User: A phenylalanine sits in a loop of the toxin RelG, from unclassified Bacteroidales, and both chains of this antibody Fv reach for it. What surrounds it?

Target, possibly one domain of the protein: MYNVIFSKKAEKMLNKLPNDYYRLIKRHISSLEQNPRPFGYCKLVGSDDKYRIRTGDYRVVYSIKDDVLTVKVIKIDHRSEVYRV

Starting Fv: VH: DVQLQESGPSLVKPSQTLSLTCSVTGDFDSGDPWSWIRKFPGNRLEYMGYVASDGRTAYNPSLKSRISITRDTSKNQYYLDLNSVTTEDTATYYCANFDGPYWGQGTLVTVSA VL: DIVLTQSPATLSVTPGNSVSLSCRASQSVSFWLHWYQQKSHESPRLLIKYINFRESGIPSRFSGSGSGTDFTLSINSVETEDFGMYFCQQGNKLPLTFGGGTKLEIK

Predicted starting complex, target first:
């Protein structure tokens, strides 16, 4: 079972989420403890250890260190934030 | 918006290869995996597989010896090849992004002598 | 393979009444359970994902519930546009599978 830790950037975004999105995103991130490579995951181009999963309009970017069973959540992006500019 | 259109033959003879193209237009996330799903007569849906942005595939084990799913990112096209078809492969074939919500219209392929 | 058993196979309802559609999995699918609607001559339409998260643009009369192996799609005050086929789909294990469907028809 993997240990999941968060960057400060990811923690800040998580704390901004509306309650229903917070619960959904937390559930997806917690599932990475048991399976850090769920069906539909994408490996980021130009990276050996960075991955992305999509949860609705959110994207969770994380890294996996299999040798120490650790997942680090790097950032959480919301697609609709692009359109507020 | 995002639009998906399947194209290819509507009639294929047994033992031939069924080849379909999914063309995608609009503001879609090219980093998402892209899937093929088919619906048999009698309303049974079967998930065939997907191809990820890095070229990795995940296939339904029942099809693994016959199926190939590929992509051409420069054309925003996704391809299904299904080898050695039989009449049991007659179905409506859909392309879709992995986690939804974007689905093509579907294309009926009949396998008949 | 994870088998998803949907019941009933056909559900007849008068518009305005509420219904519940069942999906049972042969083994746990955790929260990786999704609901689709498909009307005649149309592509499947994603309604609910991850048990209970309504897709954007889906009316609030649709809701999902359940856990593990037992899941329910509820439609409050069915409208005439709701008639058609409903499928559940699991994304927990390969092969990814769909249920056999429930046909919702006018009584």

Reply: That is the target's F39, which touches heavy F98, light L94 and light L96, numbering sequentially along each chain. On one side, target arginines R52, R54 and R59 pair with aspartates of CDR-H1. On the other, light-chain aromatics lie along a target helix bearing L24, R27, H28 and S31. All structures and outcomes here are model predictions, untested by experiment.

User: Is heavy Y50F predicted to bind more strongly or more weakly than the starting design?

Reply: More strongly, so it becomes the baseline. The tyrosine in CDR-H2 hydrogen-bonds to the target's G40 backbone. Phenylalanine gives that up and rests against F39, while heavy R56 gains a hydrogen bond to the F39 backbone and heavy P33 leaves C42. Ring-to-ring contact seems worth more here than the hydroxyl.

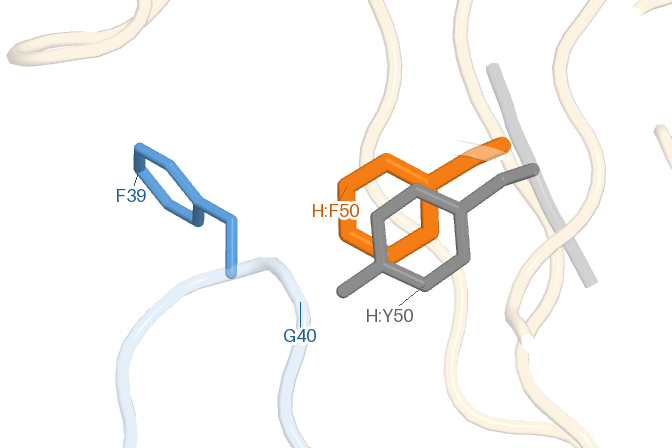
Heavy Y50F beside F39 and G40, with the old side chain gray, the new one orange and target residues blue. Each close-up shows one of several predicted models, with close polar atoms joined by dashes; the discussion ignores those that don't recur across predictions.

User: Does heavy D99N sacrifice predicted binding strength?

Reply: Yes, so the aspartate stays. Both side chains only graze the target's R54 from CDR-H3, so the contacts don't explain it. Losing a negative charge near an arginine may be the cost.

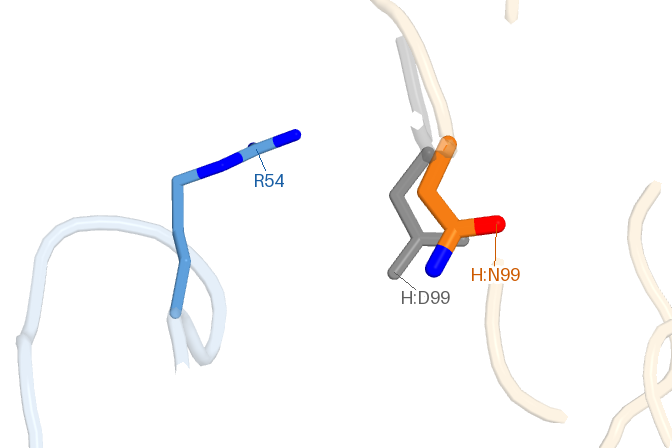
Heavy D99N with target R54.

User: Would heavy D99G + heavy Y102T + light G91R be expected to hold the target more firmly?

Reply: No, less firmly. Heavy G99 gains a backbone hydrogen bond to R54, but heavy G100 loses its own, and heavy T102 drops the tyrosine's hydrogen bond to the target's R79. Light R91, like the glycine, only skims F39. No single swap can be blamed.

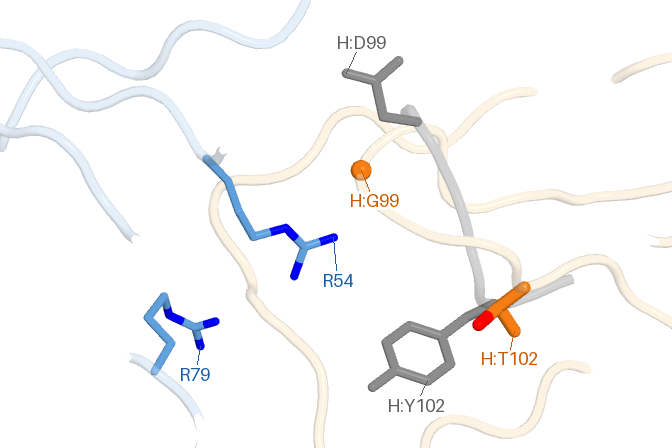
Heavy D99G and Y102T with target R54 and R79.

User: Which describes light F31L + L94I + L96Y in the predictions, a stronger binder or a weaker one?

Reply: A far weaker one. In the baseline, light F31 covers R27, H28 and S31, while both leucines touch F39. The mutant has no reliable placement, so its contacts can't be read. Disturbing both patches together may be too much.

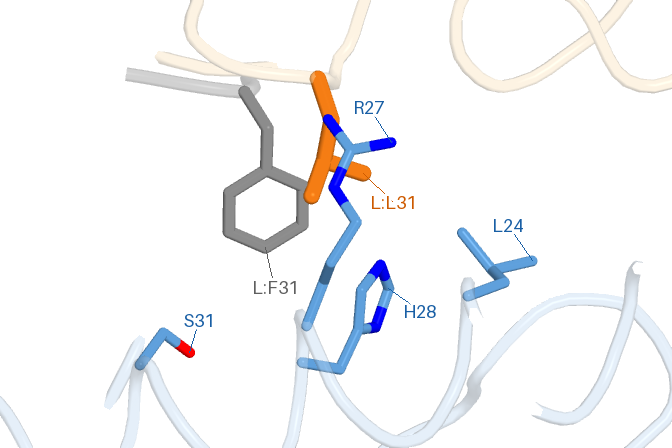
Light F31L with target L24, R27, H28 and S31.

User: Does light K93D cost any computed strength?

Reply: Yes, a great deal. Lysine and aspartate alike just brush F39 from CDR-L3, so the contacts offer no explanation. Adding acid evidently isn't a general recipe, even against an arginine-rich site.

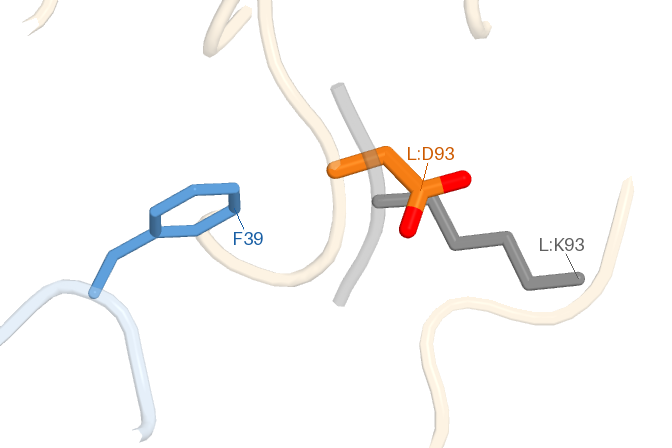
Light K93D with target F39.

User: With light F31Q + L94T, would the modelled grip be firmer?

Reply: No, far looser. Polar side chains replace the ring against the helix and a leucine against F39, and the model can't settle on a complex. Lost hydrophobic surface is a plausible cause, though the swaps can't be separated.

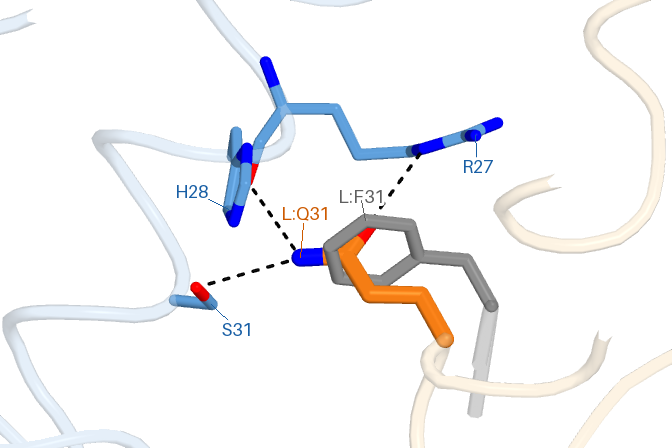
Light F31Q with target R27, H28 and S31.

User: Is heavy G31F + light W32N + light L94F a stronger or a weaker predicted binder?

Reply: A weaker one. Heavy F31 reaches R54 and R79, where glycine hardly meets the target, but heavy D29 loses its salt bridges to R52 and R59, and heavy D32 its bridge to R54. Light N32 gives up the tryptophan's contact with H28, while light F94 still touches F39. The new CDR-H1 ring may displace the charge pairs, but it isn't tested alone.

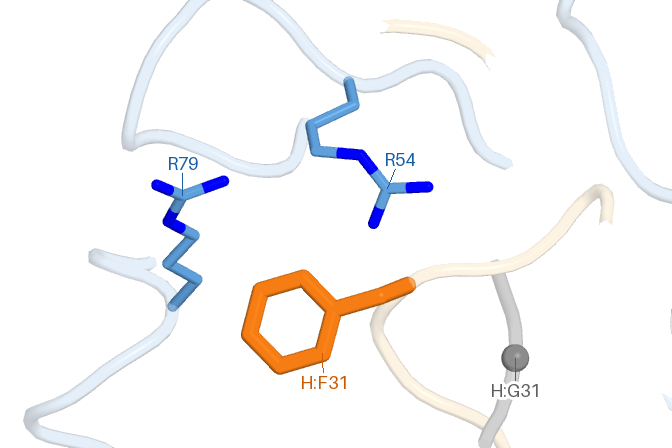
Heavy G31F with target R54 and R79, the old binder laid onto the new pose.

User: Does light F31Y + W32R give up predicted strength?

Reply: No, strength improves, and this becomes the baseline. Light Y31 keeps the ring's contacts with R27, H28 and S31 and adds hydrogen bonds to H28 and S31. Light R32 trades the tryptophan's contact with H28 for a hydrogen bond to S31. This polar stretch of helix appears to welcome hydrogen bonds with a ring still in place, though the swaps share the credit.

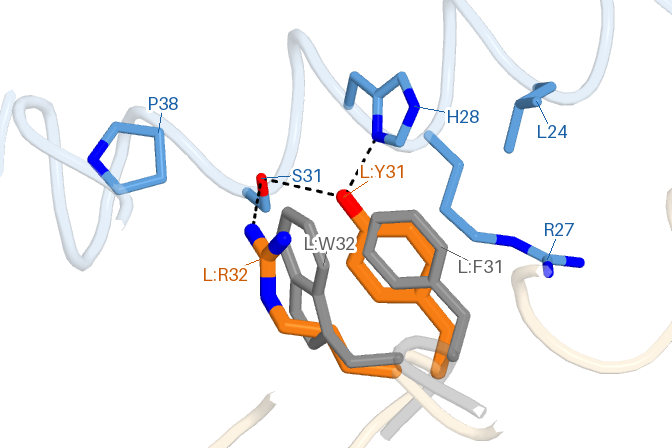
Light F31Y and W32R with target L24, R27, H28, S31 and P38.

User: Would light Y50N be expected to hold on more tightly?

Reply: No, much less tightly. This CDR-L2 tyrosine lies across L24 and H28, and its backbone hydrogen-bonds to R27. Asparagine still touches L24 and hydrogen-bonds to H28, but loses the ring contact and the R27 bond. Heavy D27 also lets go of R79. A small polar group seems a poor substitute for a broad ring.

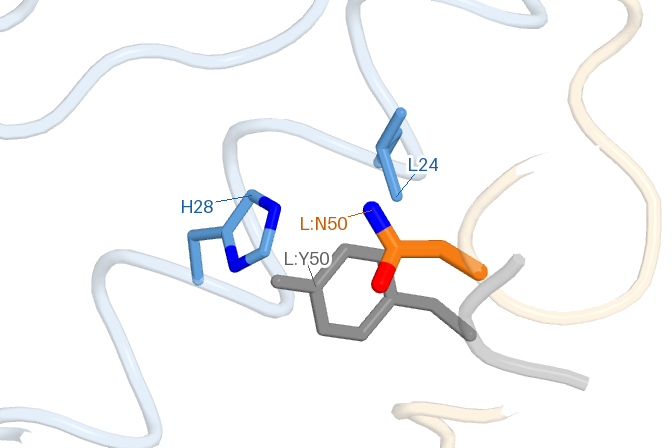
Light Y50N with target L24 and H28.

User: Does heavy F98L come out stronger or weaker in the model?

Reply: Neither; it is about equivalent, and the baseline stays. Leucine keeps the CDR-H3 contact with F39 but not G40, and heavy P33 now meets F39. Hydrogen bonds from heavy R56 to F39, heavy G100 to R54 and light Y50 to R27 disappear. Hydrophobic contact with F39 apparently needn't be aromatic here.

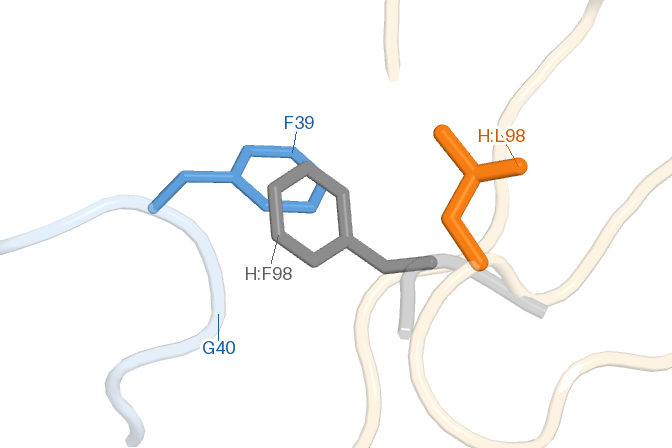
Heavy F98L with target F39 and G40.

User: Is predicted strength sacrificed by light Y31D + Y50P + L96F?

Reply: Yes. Light D31 forms a salt bridge with R27 and still hydrogen-bonds to H28, but leaves S31. Light P50 keeps only L24, and light F96 touches F39 as leucine does. The binder shifts, and heavy D32 loses its salt bridge to R54. The new charge pair probably can't repay the removal of both tyrosines.

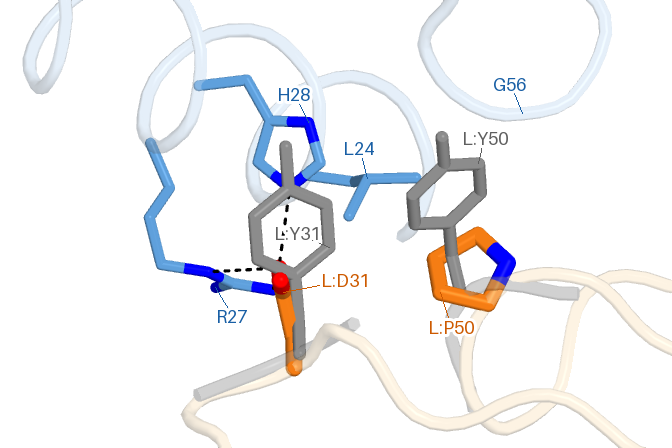
Light Y31D and Y50P with target L24, R27, H28 and G56, the old binder laid onto the new pose.

User: Would heavy F50L + D99F give a firmer predicted hold?

Reply: No, a far weaker one. Heavy L50 still touches F39, and heavy F99 presses against G40 and R54, where aspartate scarcely reaches. The Fv repositions, gaining CDR-H2 contacts with F39 and Y41 but losing CDR-H1 contacts with R54 and R79. Either swap could be responsible, though every mutant that removes heavy D99 has fared worse.

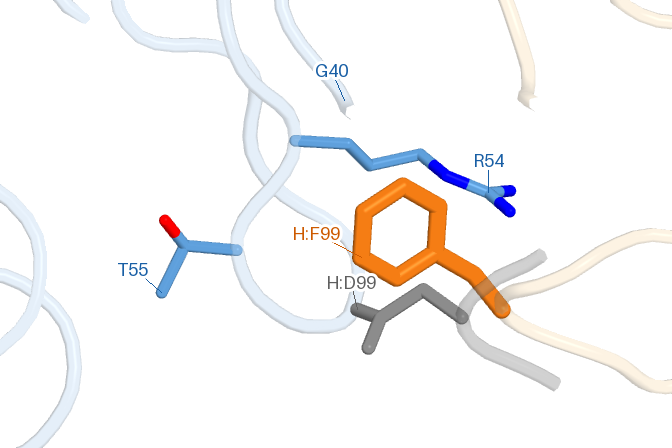
Heavy D99F with target G40, R54 and T55.

User: Does the model make light Y50R a stronger binder or a weaker one?

Reply: A far weaker one, with no dependable binding geometry. Arginine removes the ring over L24 and H28 and may bring positive charge near R27. Since neutral asparagine also fares badly, the missing tyrosine is the likelier common cause.

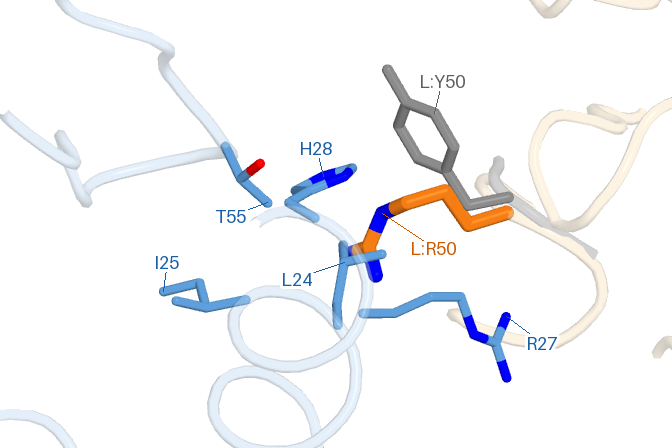
Light Y50R with target L24, I25, R27, H28 and T55, the mutant laid onto the earlier design's pose.

User: Does heavy F98V + light N52T cost predicted strength?

Reply: It does. Valine loses the phenylalanine's contacts with F39 and G40, and threonine loses the asparagine's glancing touch on R27. Since leucine at heavy 98 reaches F39 and is tolerated, valine may be too short, though the light swap could contribute.

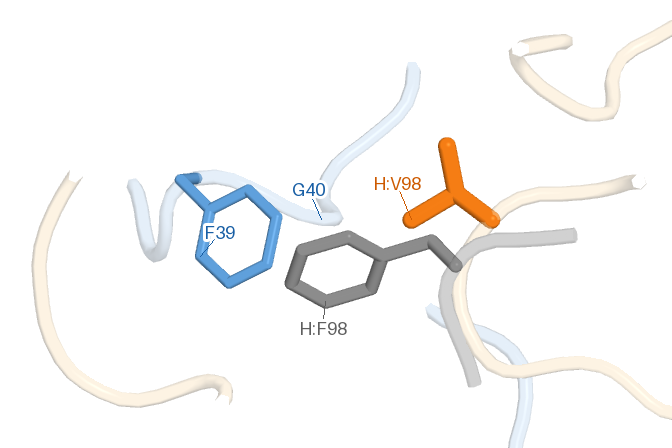
Heavy F98V with target F39 and G40.

User: Would heavy S53G + heavy F98L + light I51E be expected to hold more firmly?

Reply: Yes, more firmly, and all three swaps are kept. Light E51 forms a salt bridge with R27, which isoleucine only grazes. Heavy G53 drops serine's faint contact with C42, while neighbouring heavy D54 now touches C42 and hydrogen-bonds to the K43 backbone. Heavy L98 holds F39, with the same hydrogen bonds lost as before. F98L alone changes little, so the gain probably involves one or both of the other swaps.

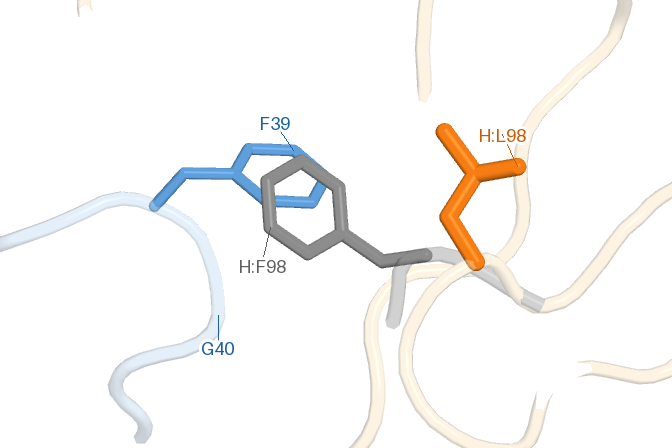
Heavy F98L with target F39 and G40.

User: Which design is best overall, and what does this target want?

Reply: That mutant is best, carrying heavy Y50F + S53G + F98L and light F31Y + W32R + I51E. It is predicted to bind far better than the start, with a confidently modelled interface.

Final Fv: VH: DVQLQESGPSLVKPSQTLSLTCSVTGDFDSGDPWSWIRKFPGNRLEYMGFVAGDGRTAYNPSLKSRISITRDTSKNQYYLDLNSVTTEDTATYYCANLDGPYWGQGTLVTVSA VL: DIVLTQSPATLSVTPGNSVSLSCRASQSVSYRLHWYQQKSHESPRLLIKYENFRESGIPSRFSGSGSGTDFTLSINSVETEDFGMYFCQQGNKLPLTFGGGTKLEIK

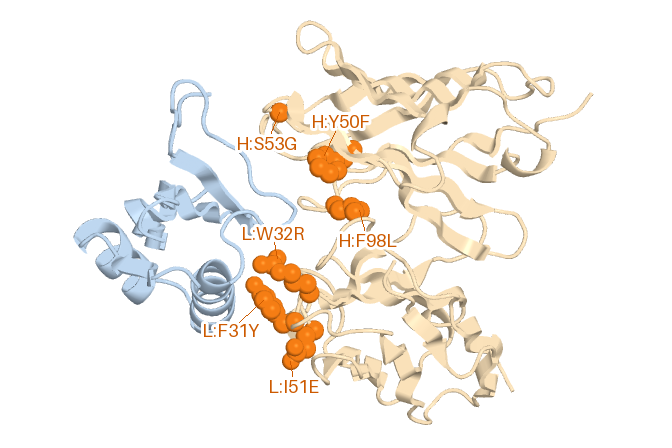
The final complex, target pale blue and binder pale orange, with side chains that differ from the start as orange spheres.

The predictions favor hydrophobic side chains around the target's F39: phenylalanine at heavy 50, leucine or phenylalanine at heavy 98, and leucine at light 96. Beside them, heavy D54 and R56 hydrogen-bond to the loop's backbone. Facing R52, R54, R59 and R79, they favor acids at heavy 27, 29 and 32, with heavy D99 retained.

Along the helix, they favor tyrosine at light 50 over L24 and H28, with light F53 covering D20, Y21 and L24. Light Y31 with R32 supplies hydrogen bonds to H28 and S31, and glutamate at light 51 pairs with R27, though none of these three swaps is tested alone.

They disfavor replacing light Y50, putting aspartate at light 93, or removing heavy D99. With less certainty, since those swaps come in groups, they also disfavor losing the ring at light 31, adding bulk at heavy 31, and shortening heavy 98 until it misses F39.